The surface that this nanobody covered on the putative pre-16S rRNA nuclease of Desulforudis audaxviator ran from a helix, through a loop and onto neighbouring strands, mixing charged side chains with small nonpolar patches.

Target sequence: MRLMGLDIGDRRIGVALTDENGVAAYPLEVLERTSPEKDLRRITEIIDQYGVERVVAGLPKTLSGQIGPQGDKVLSFLDKLRVRSTVPVITWDERLTTAEVEKLLVSADLGRRRRRKVVDKLAATLILNSYLNSRKSGRNT

Starting nanobody: QLQLVESGGGLVQAGGSMRLSCAASRNMNSGVMGWHRQAPGKQRELVAKIARSLTAYADSVKGRFTISRDNTKNTVYLQMNSLKVEDTAVYYCAATGLNSPEPYWGQGTQVTVSS

Structure prediction before any mutation:
């Protein structure tokens, strides 16, 4: 089962995929947002091109765990994707993925500018990895 | 857990109208609700779905069927007009939450369109 990860920001959408078996996630591209219709068309094209069977989108939450204004923007976009999509679109808590990326980048000793570019590309991948890891733990316990 | 209770199915003459209802046991306003159908010997297919106020329809029912929602009653409706014999099927209500890819299904209601 090939999965897609989405990191939906104001200016850009990070896109990641898994392999065909849903084992390893990798970054695919970063979309520069123009309009909801163009954004959705590109996401749908990738779904069709790669045979994506499930979409996992990061959902930003406040420290209290509530959905704030940024989360509302994400959900509004996802409603448009969900009615358009032939595959399930689910949300995933993204509060932990940034910390994991920072740990990797510090250990790799990358410069600040290069770290920013890597974070933008990796965020959707880390959302996918977090989702995949939770399924393994929940399934076996 | 979440329960979906369908009602409104039955026998109807071709060209007639029928309205299906699906009551959810809790609020699904942030999720996707919809209707699927399965005719004898065929695979279950999407008929219509709704996310908040956004709707989508299968090509075979566009212009004849309308999905709507009453958030105060946690109920989704399928208004079926200009019914054809080909619309004969078991109609299933489905609901998907934000965090789970697997839908909840109702028990199904039979719709039979006679010529």
């Amino acid at each position: 089962m090939r999965l897609m990860g989405l990191d939906i920001g104001d200016r850009r959408i990070g896109v990641a995929l898994t392999d065909e078996n849903g084992v390893a996630a990798y970054p695919l591209e970063v979309l520069e947002r123009t309009s909801p219709e163009k954004d959705l068309r590109r996401i749908t094209e990738i779904i069709d091109q790669y045979g994506v069977e499930r979409v996992v989108a990061g959902l930003p939450k406040t420290l209290s765990g509530q959905i704030g204004p940024q989360g509302d923007k994400v959900l509004s976009f996802l409603d448009k994707l969900r009615v358009r999509s032939t595959v399930p679109v689910i949300t995933w808590d993204e509060r932990l993925t940034t910390a994991e990326v920072e740990k990797l980048l510090v250990s790799a000793d990358l410069g600040r500018r290069r770290r920013r570019k890597v974070v933008d590309k990796l965020a959707a991948t880390l959302i996918l990895n977090s989702y995949l890891n939770s399924r393994k733990s929940g399934r076996n316990t | 857990q979440l329960q979906l209770v369908e009602s409104g199915g039955g026998l109807v003459q071709a060209g007639g109208s029928m309205r299906l209802s699906c009551a959810a046991s809790r609020n699904m306003n942030s999720g996707v609700m919809g209707w699927h159908r399965q005719a004898p010997g065929k695979q279950r297919e999407l008929v219509a779905k709704i996310a908040r106020s956004l709707t989508a329809y299968a090509d075979s029912v566009k212009g004849r069927f309308t999905i709507s929602r009453d958030n105060t009653k946690n109920t989704v409706y399928l208004q079926m007009n200009s019914l054809k014999v080909e619309d004969t099927a078991v109609y299933y209500c489905a609901a998907t939450g934000l965090n789970s890819p697997e839908p909840y299904w109702g028990q199904g209601t039979q719709v039979t369109v006679s010529s």

Every structure and binding effect described here was computed, so each is a plausible estimate and none a measurement. Numbering is sequential along each chain, with no antibody scheme applied.

At the start, the binder's CDR2 loop lay against the target helix around Asp79 to Val83, while CDR3 reached the target's Pro88, Ile90, Thr91 and Arg54. Each trial made one replacement in the reference, meaning the best design so far.

The first trial put histidine in place of Lys49, a CDR2 residue that touched target Val83 and hydrogen-bonded to the backbone of Arg82 and Ser85. Introducing histidine lowered the predicted affinity, and the variant could not be placed reliably. Histidine was probably too short, and too seldom charged, to serve the backbone carbonyls at the helix end.

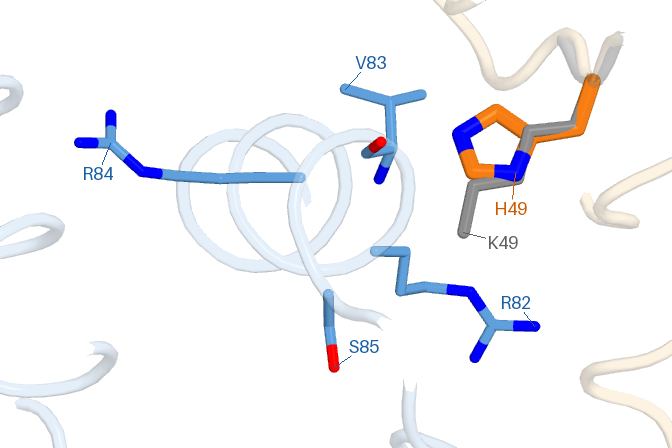
Histidine (orange) in place of Lys49 (gray), overlaid on the reference pose, with target Arg82, Val83, Arg84 and Ser85 in blue. In every panel, a dashed line is a polar contact in that particular model; some don't hold up in repeat predictions, and the text doesn't count them.

Next came serine in place of Arg52, which rested against target Asp79 and formed a salt bridge with it. All told, this variant was expected to bind more weakly. Its position on the target was uncertain, but a short, neutral serine presumably could not replace the charge pairing.

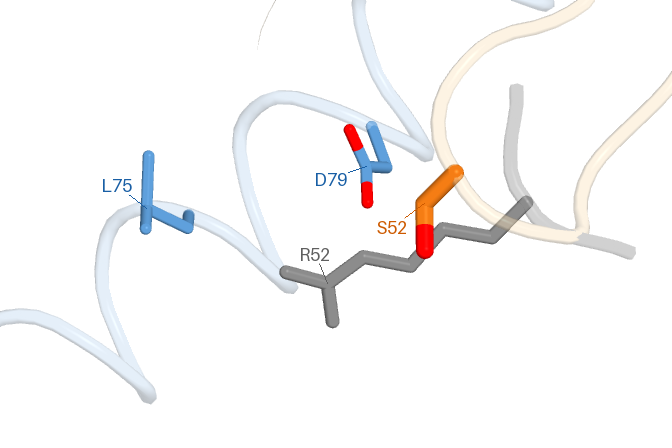
Serine in place of Arg52, with target Leu75 and Asp79.

In CDR3, tryptophan was tried in place of Ser100, which only grazed target Ile90. This pushed predicted binding downward. No dependable arrangement emerged to explain why, though the large ring may have lacked room.

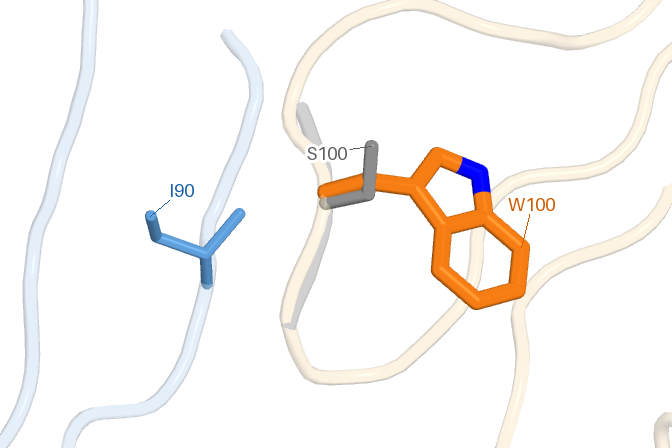
Tryptophan in place of Ser100, with target Ile90.

Aspartate in place of Lys49 revisited the side chain that bonded to the target backbone at Arg82 and Ser85. What it produced was weaker modelled binding, so the starting design remained the reference. The binding geometry was unresolved. Like histidine, aspartate lacks lysine's reach, and its negative charge would likely suit carbonyl oxygens poorly.

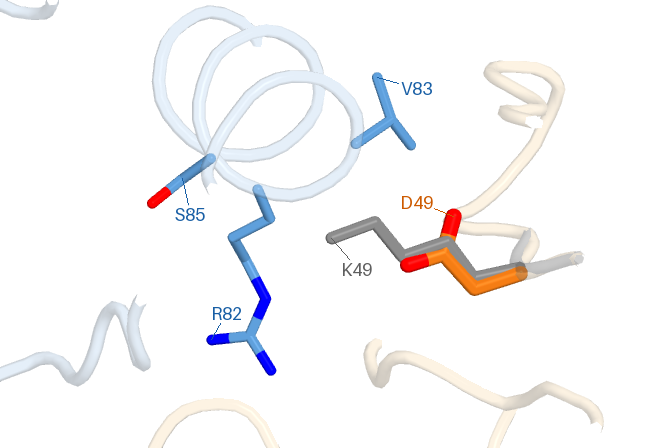
Aspartate in place of Lys49, overlaid on the reference pose, with target Arg82, Val83 and Ser85.

Leucine was then evaluated in place of Ala51, a CDR2 residue lying against target Asp79. This binder was predicted to bind more strongly and became the reference. Leucine touched both Asp79 and Arg82, probably filling space along the helix.

Other contacts shifted too. Binder Leu98 gained packing and a backbone hydrogen bond with target Arg82, while a bond to the backbone of target Thr91 passed from Leu98 to binder Asn99. Binder Lys49 lost its bond to the Arg82 backbone, and Arg52 kept only its salt bridge to Asp79.

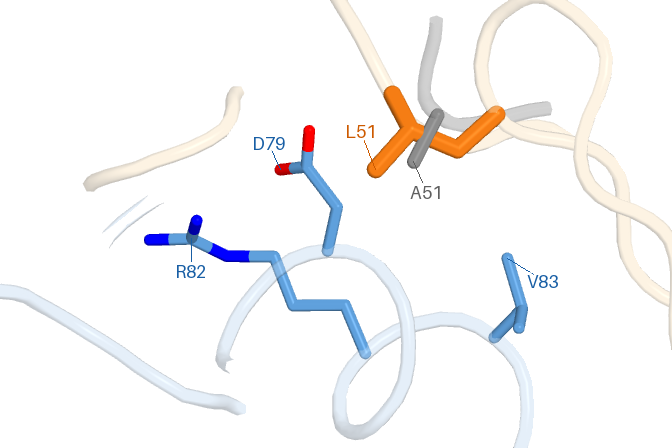
Leucine in place of Ala51, with target Asp79, Arg82 and Val83.

Leucine in place of Arg52 changed the binder's half of that salt bridge. The predicted outcome was a large loss of affinity, with no trustworthy placement. Together with the serine result, this suggested that target Asp79 needed a positive partner, for which nonpolar bulk was no substitute.

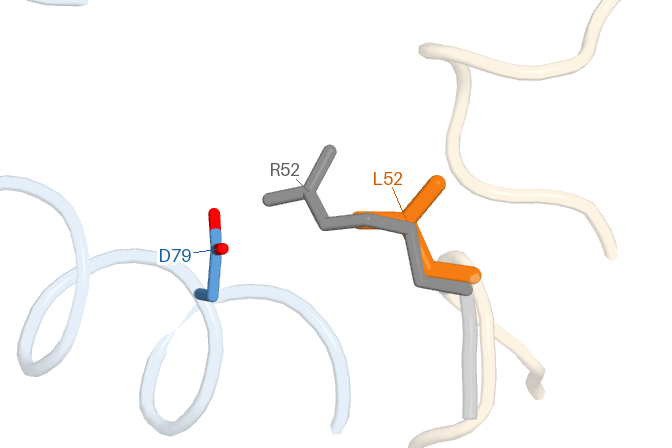
Leucine in place of Arg52, overlaid on the reference pose, with target Asp79.

The next trial put phenylalanine in place of Leu51, which sat against target Asp79 and Arg82. Introducing the ring sharply lowered the computed affinity and left the complex ill defined. The space seemed to suit more bulk than alanine offered, but not a broad, rigid aromatic group. Leu51 stayed.

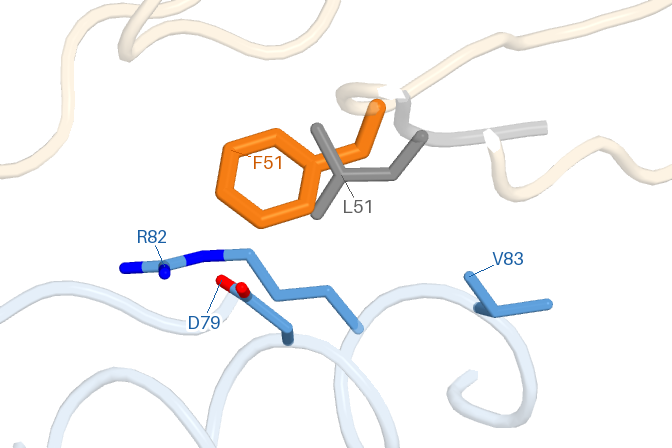
Phenylalanine in place of Leu51, with target Asp79, Arg82 and Val83.

Tyrosine in place of Ala56 enlarged a CDR2 residue that touched target Val83 and Arg84. All told, the variant was predicted to bind about as well as the reference, and alanine was retained. Tyrosine met the same two residues, and binder Leu51 gained contact with Val83. The ring apparently fitted without adding much.

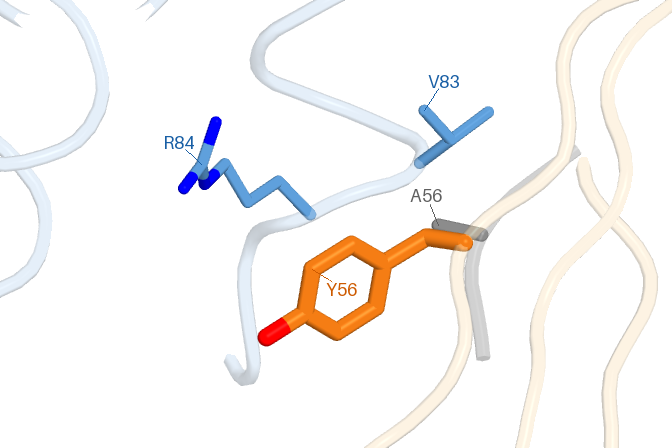
Tyrosine in place of Ala56, with target Val83 and Arg84.

Asparagine was tried in place of Thr96, a CDR3 residue with no consistent target contact. This pushed predicted binding upward, and Asn96 joined Leu51 in the reference. The asparagine merely brushed target Pro88, while binder Leu46, in the framework, came to rest on target Thr86. These contacts explained little, though a subtle repositioning of the loop was possible.

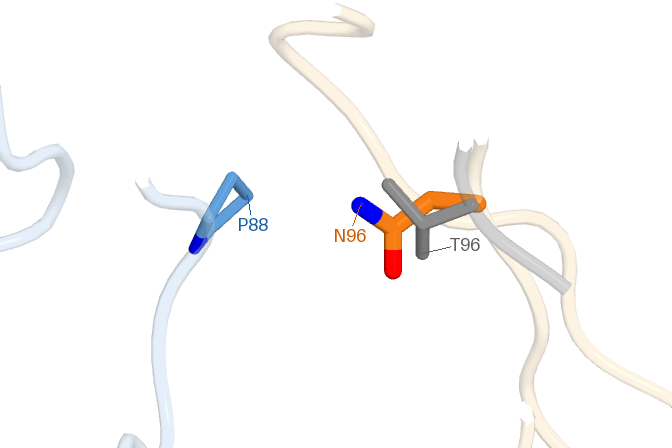
Asparagine in place of Thr96, with target Pro88.

Threonine in place of Pro101 altered a CDR3 residue leaning on target Arg54. What resulted was essentially unaltered modelled binding, so proline stayed. Threonine touched both Arg54 and Ile90 of the target, but binder Ala56 lost contact with target Arg84, and binder Glu102 lost a salt bridge to Arg54. The gains and losses may have cancelled.

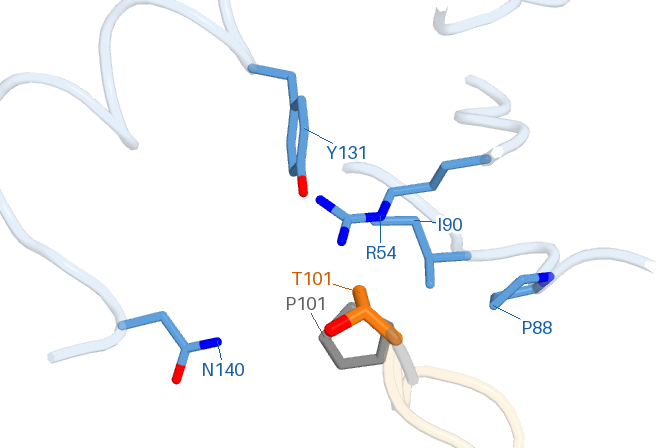
Threonine in place of Pro101, with target residues including Arg54, Pro88 and Ile90.

Serine was evaluated in place of Asn99, which touched target Ile90 and hydrogen-bonded to both the backbone and side chain of Thr91. This binder was expected to bind far more weakly than the reference. Its contacts could not be assigned with confidence. An amide can donate and accept hydrogen bonds through separate atoms, and serine's shorter hydroxyl probably could not span the same partners.

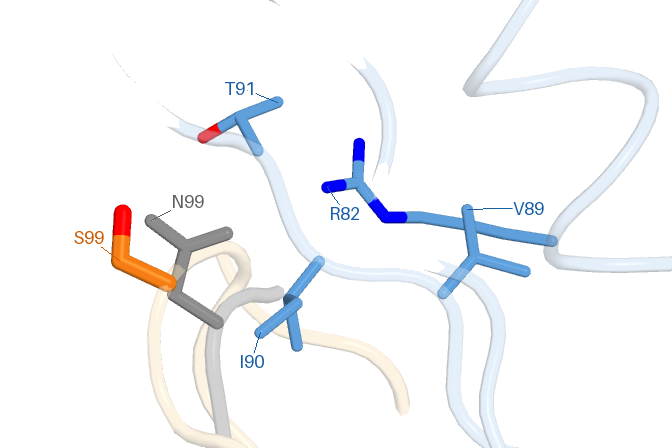
Serine in place of Asn99, with target Arg82, Val89, Ile90 and Thr91.

Back in CDR2, valine went in place of Leu54, which lay across target Asp79, Lys80 and Val83. The predicted outcome was a loss of affinity. Valine reached the same residues, but binder Leu46 parted from target Thr86, and binder Pro101 and Glu102 both lost their hold on target Arg54. The shorter side chain may have changed how the whole nanobody sat.

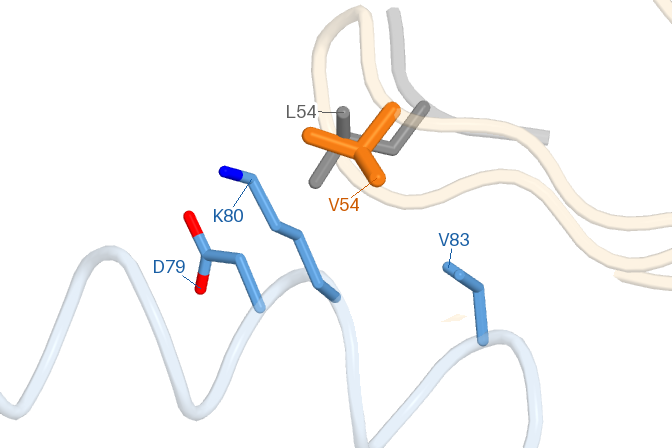
Valine in place of Leu54, with target Asp79, Lys80 and Val83.

Proline in place of Leu98 changed a CDR3 residue that nestled against target Arg82 and bonded to it through its own backbone. Introducing proline greatly lowered the predicted affinity. The hydrogen bond survived but the packing vanished, as did the contacts of binder Leu46 with target Thr86 and binder Ala56 with target Arg84. Leucine's cover over the arginine side chain seemed to matter.

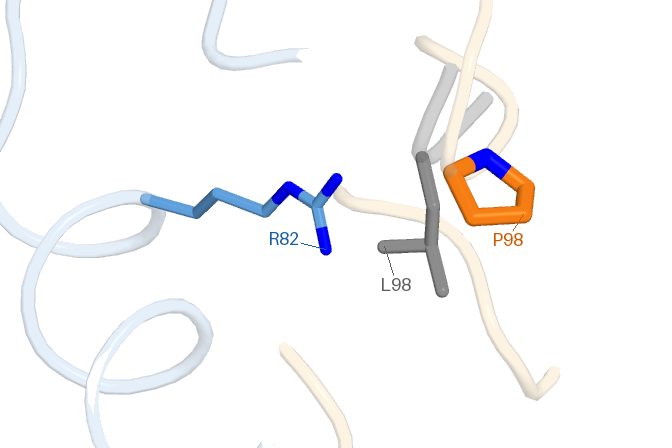
Proline in place of Leu98, with target Arg82.

Glutamate in place of Leu98 put a negative charge at the position touching that same arginine. All told, this variant bound far more weakly in the prediction, and leucine was kept. Again the backbone bond remained without the packing. Binder Leu46 left target Thr86, although binder Leu51 gained target Val83. No salt bridge to Arg82 appeared, so both replacements pointed to a need for nonpolar contact here.

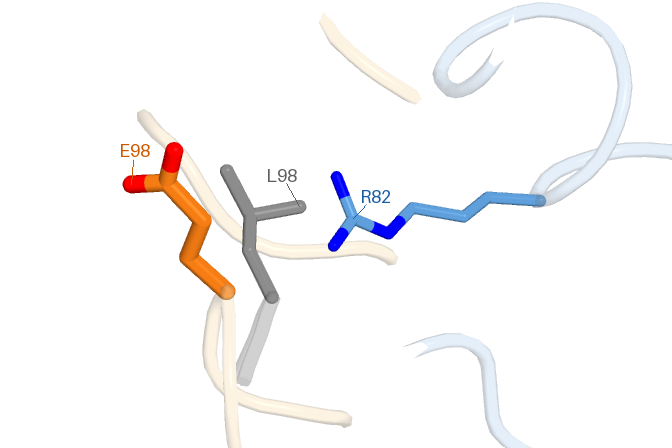
Glutamate in place of Leu98, with target Arg82.

Valine was tried in place of Pro103, a CDR3 residue resting on target Pro88. This moved computed binding upward, and the replacement was carried forward. Valine still touched Pro88, while binder Glu102 lost its salt bridge to target Arg54. The contacts did not account for the gain, though removing proline's ring may have let the loop settle more comfortably.

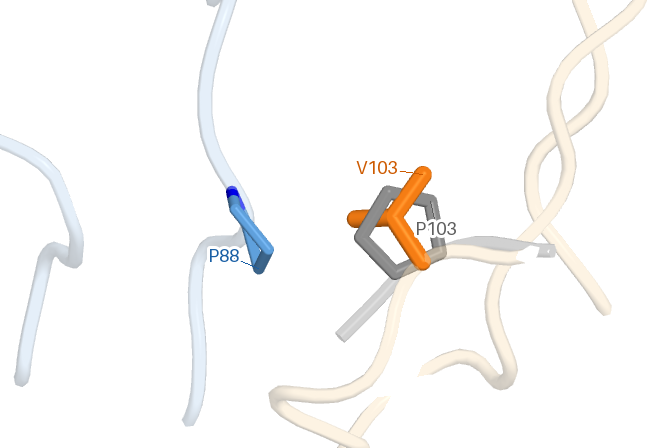
Valine in place of Pro103, with target Pro88.

The best design overall carried leucine in place of Ala51, asparagine in place of Thr96 and valine in place of Pro103. It had a confidently modelled interface and was predicted to bind far better than the starting nanobody.

Its sequence: QLQLVESGGGLVQAGGSMRLSCAASRNMNSGVMGWHRQAPGKQRELVAKILRSLTAYADSVKGRFTISRDNTKNTVYLQMNSLKVEDTAVYYCAANGLNSPEVYWGQGTQVTVSS

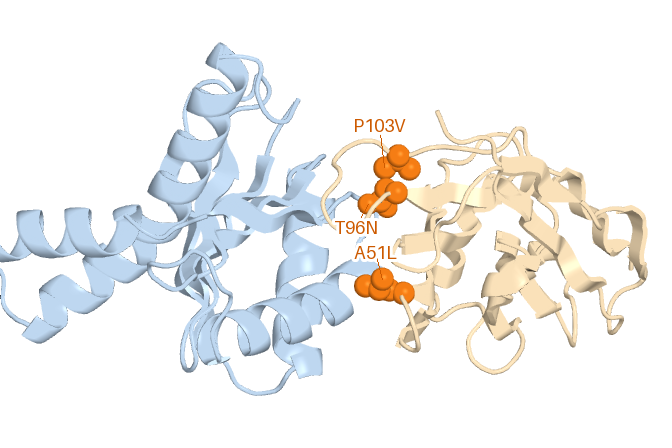
The whole final complex, with the target pale blue, the binder pale orange and the side chains that differ from the start as orange spheres.

Along the target helix, the predictions favored long, positive side chains at binder positions 49 and 52: lysine to reach the backbone at the helix end, and arginine to pair with Asp79. They favored leucine at binder positions 51, 54 and 98, covering target Asp79, Lys80, Arg82 and Val83. Even charged target residues thus offered surface for nonpolar packing. Toward the loop and strand, they favored binder Asn99 for hydrogen bonds to target Thr91, with Asn96 and Val103 near target Pro88. Binder positions 56 and 101 each tolerated the one alternative tried.

The predictions argued against removing the binder's positive charge at 49 or 52, placing large aromatic rings at 51 or 100, shortening the side chains at 54 or 99, and trading the leucine at 98 for proline or a seemingly complementary charge.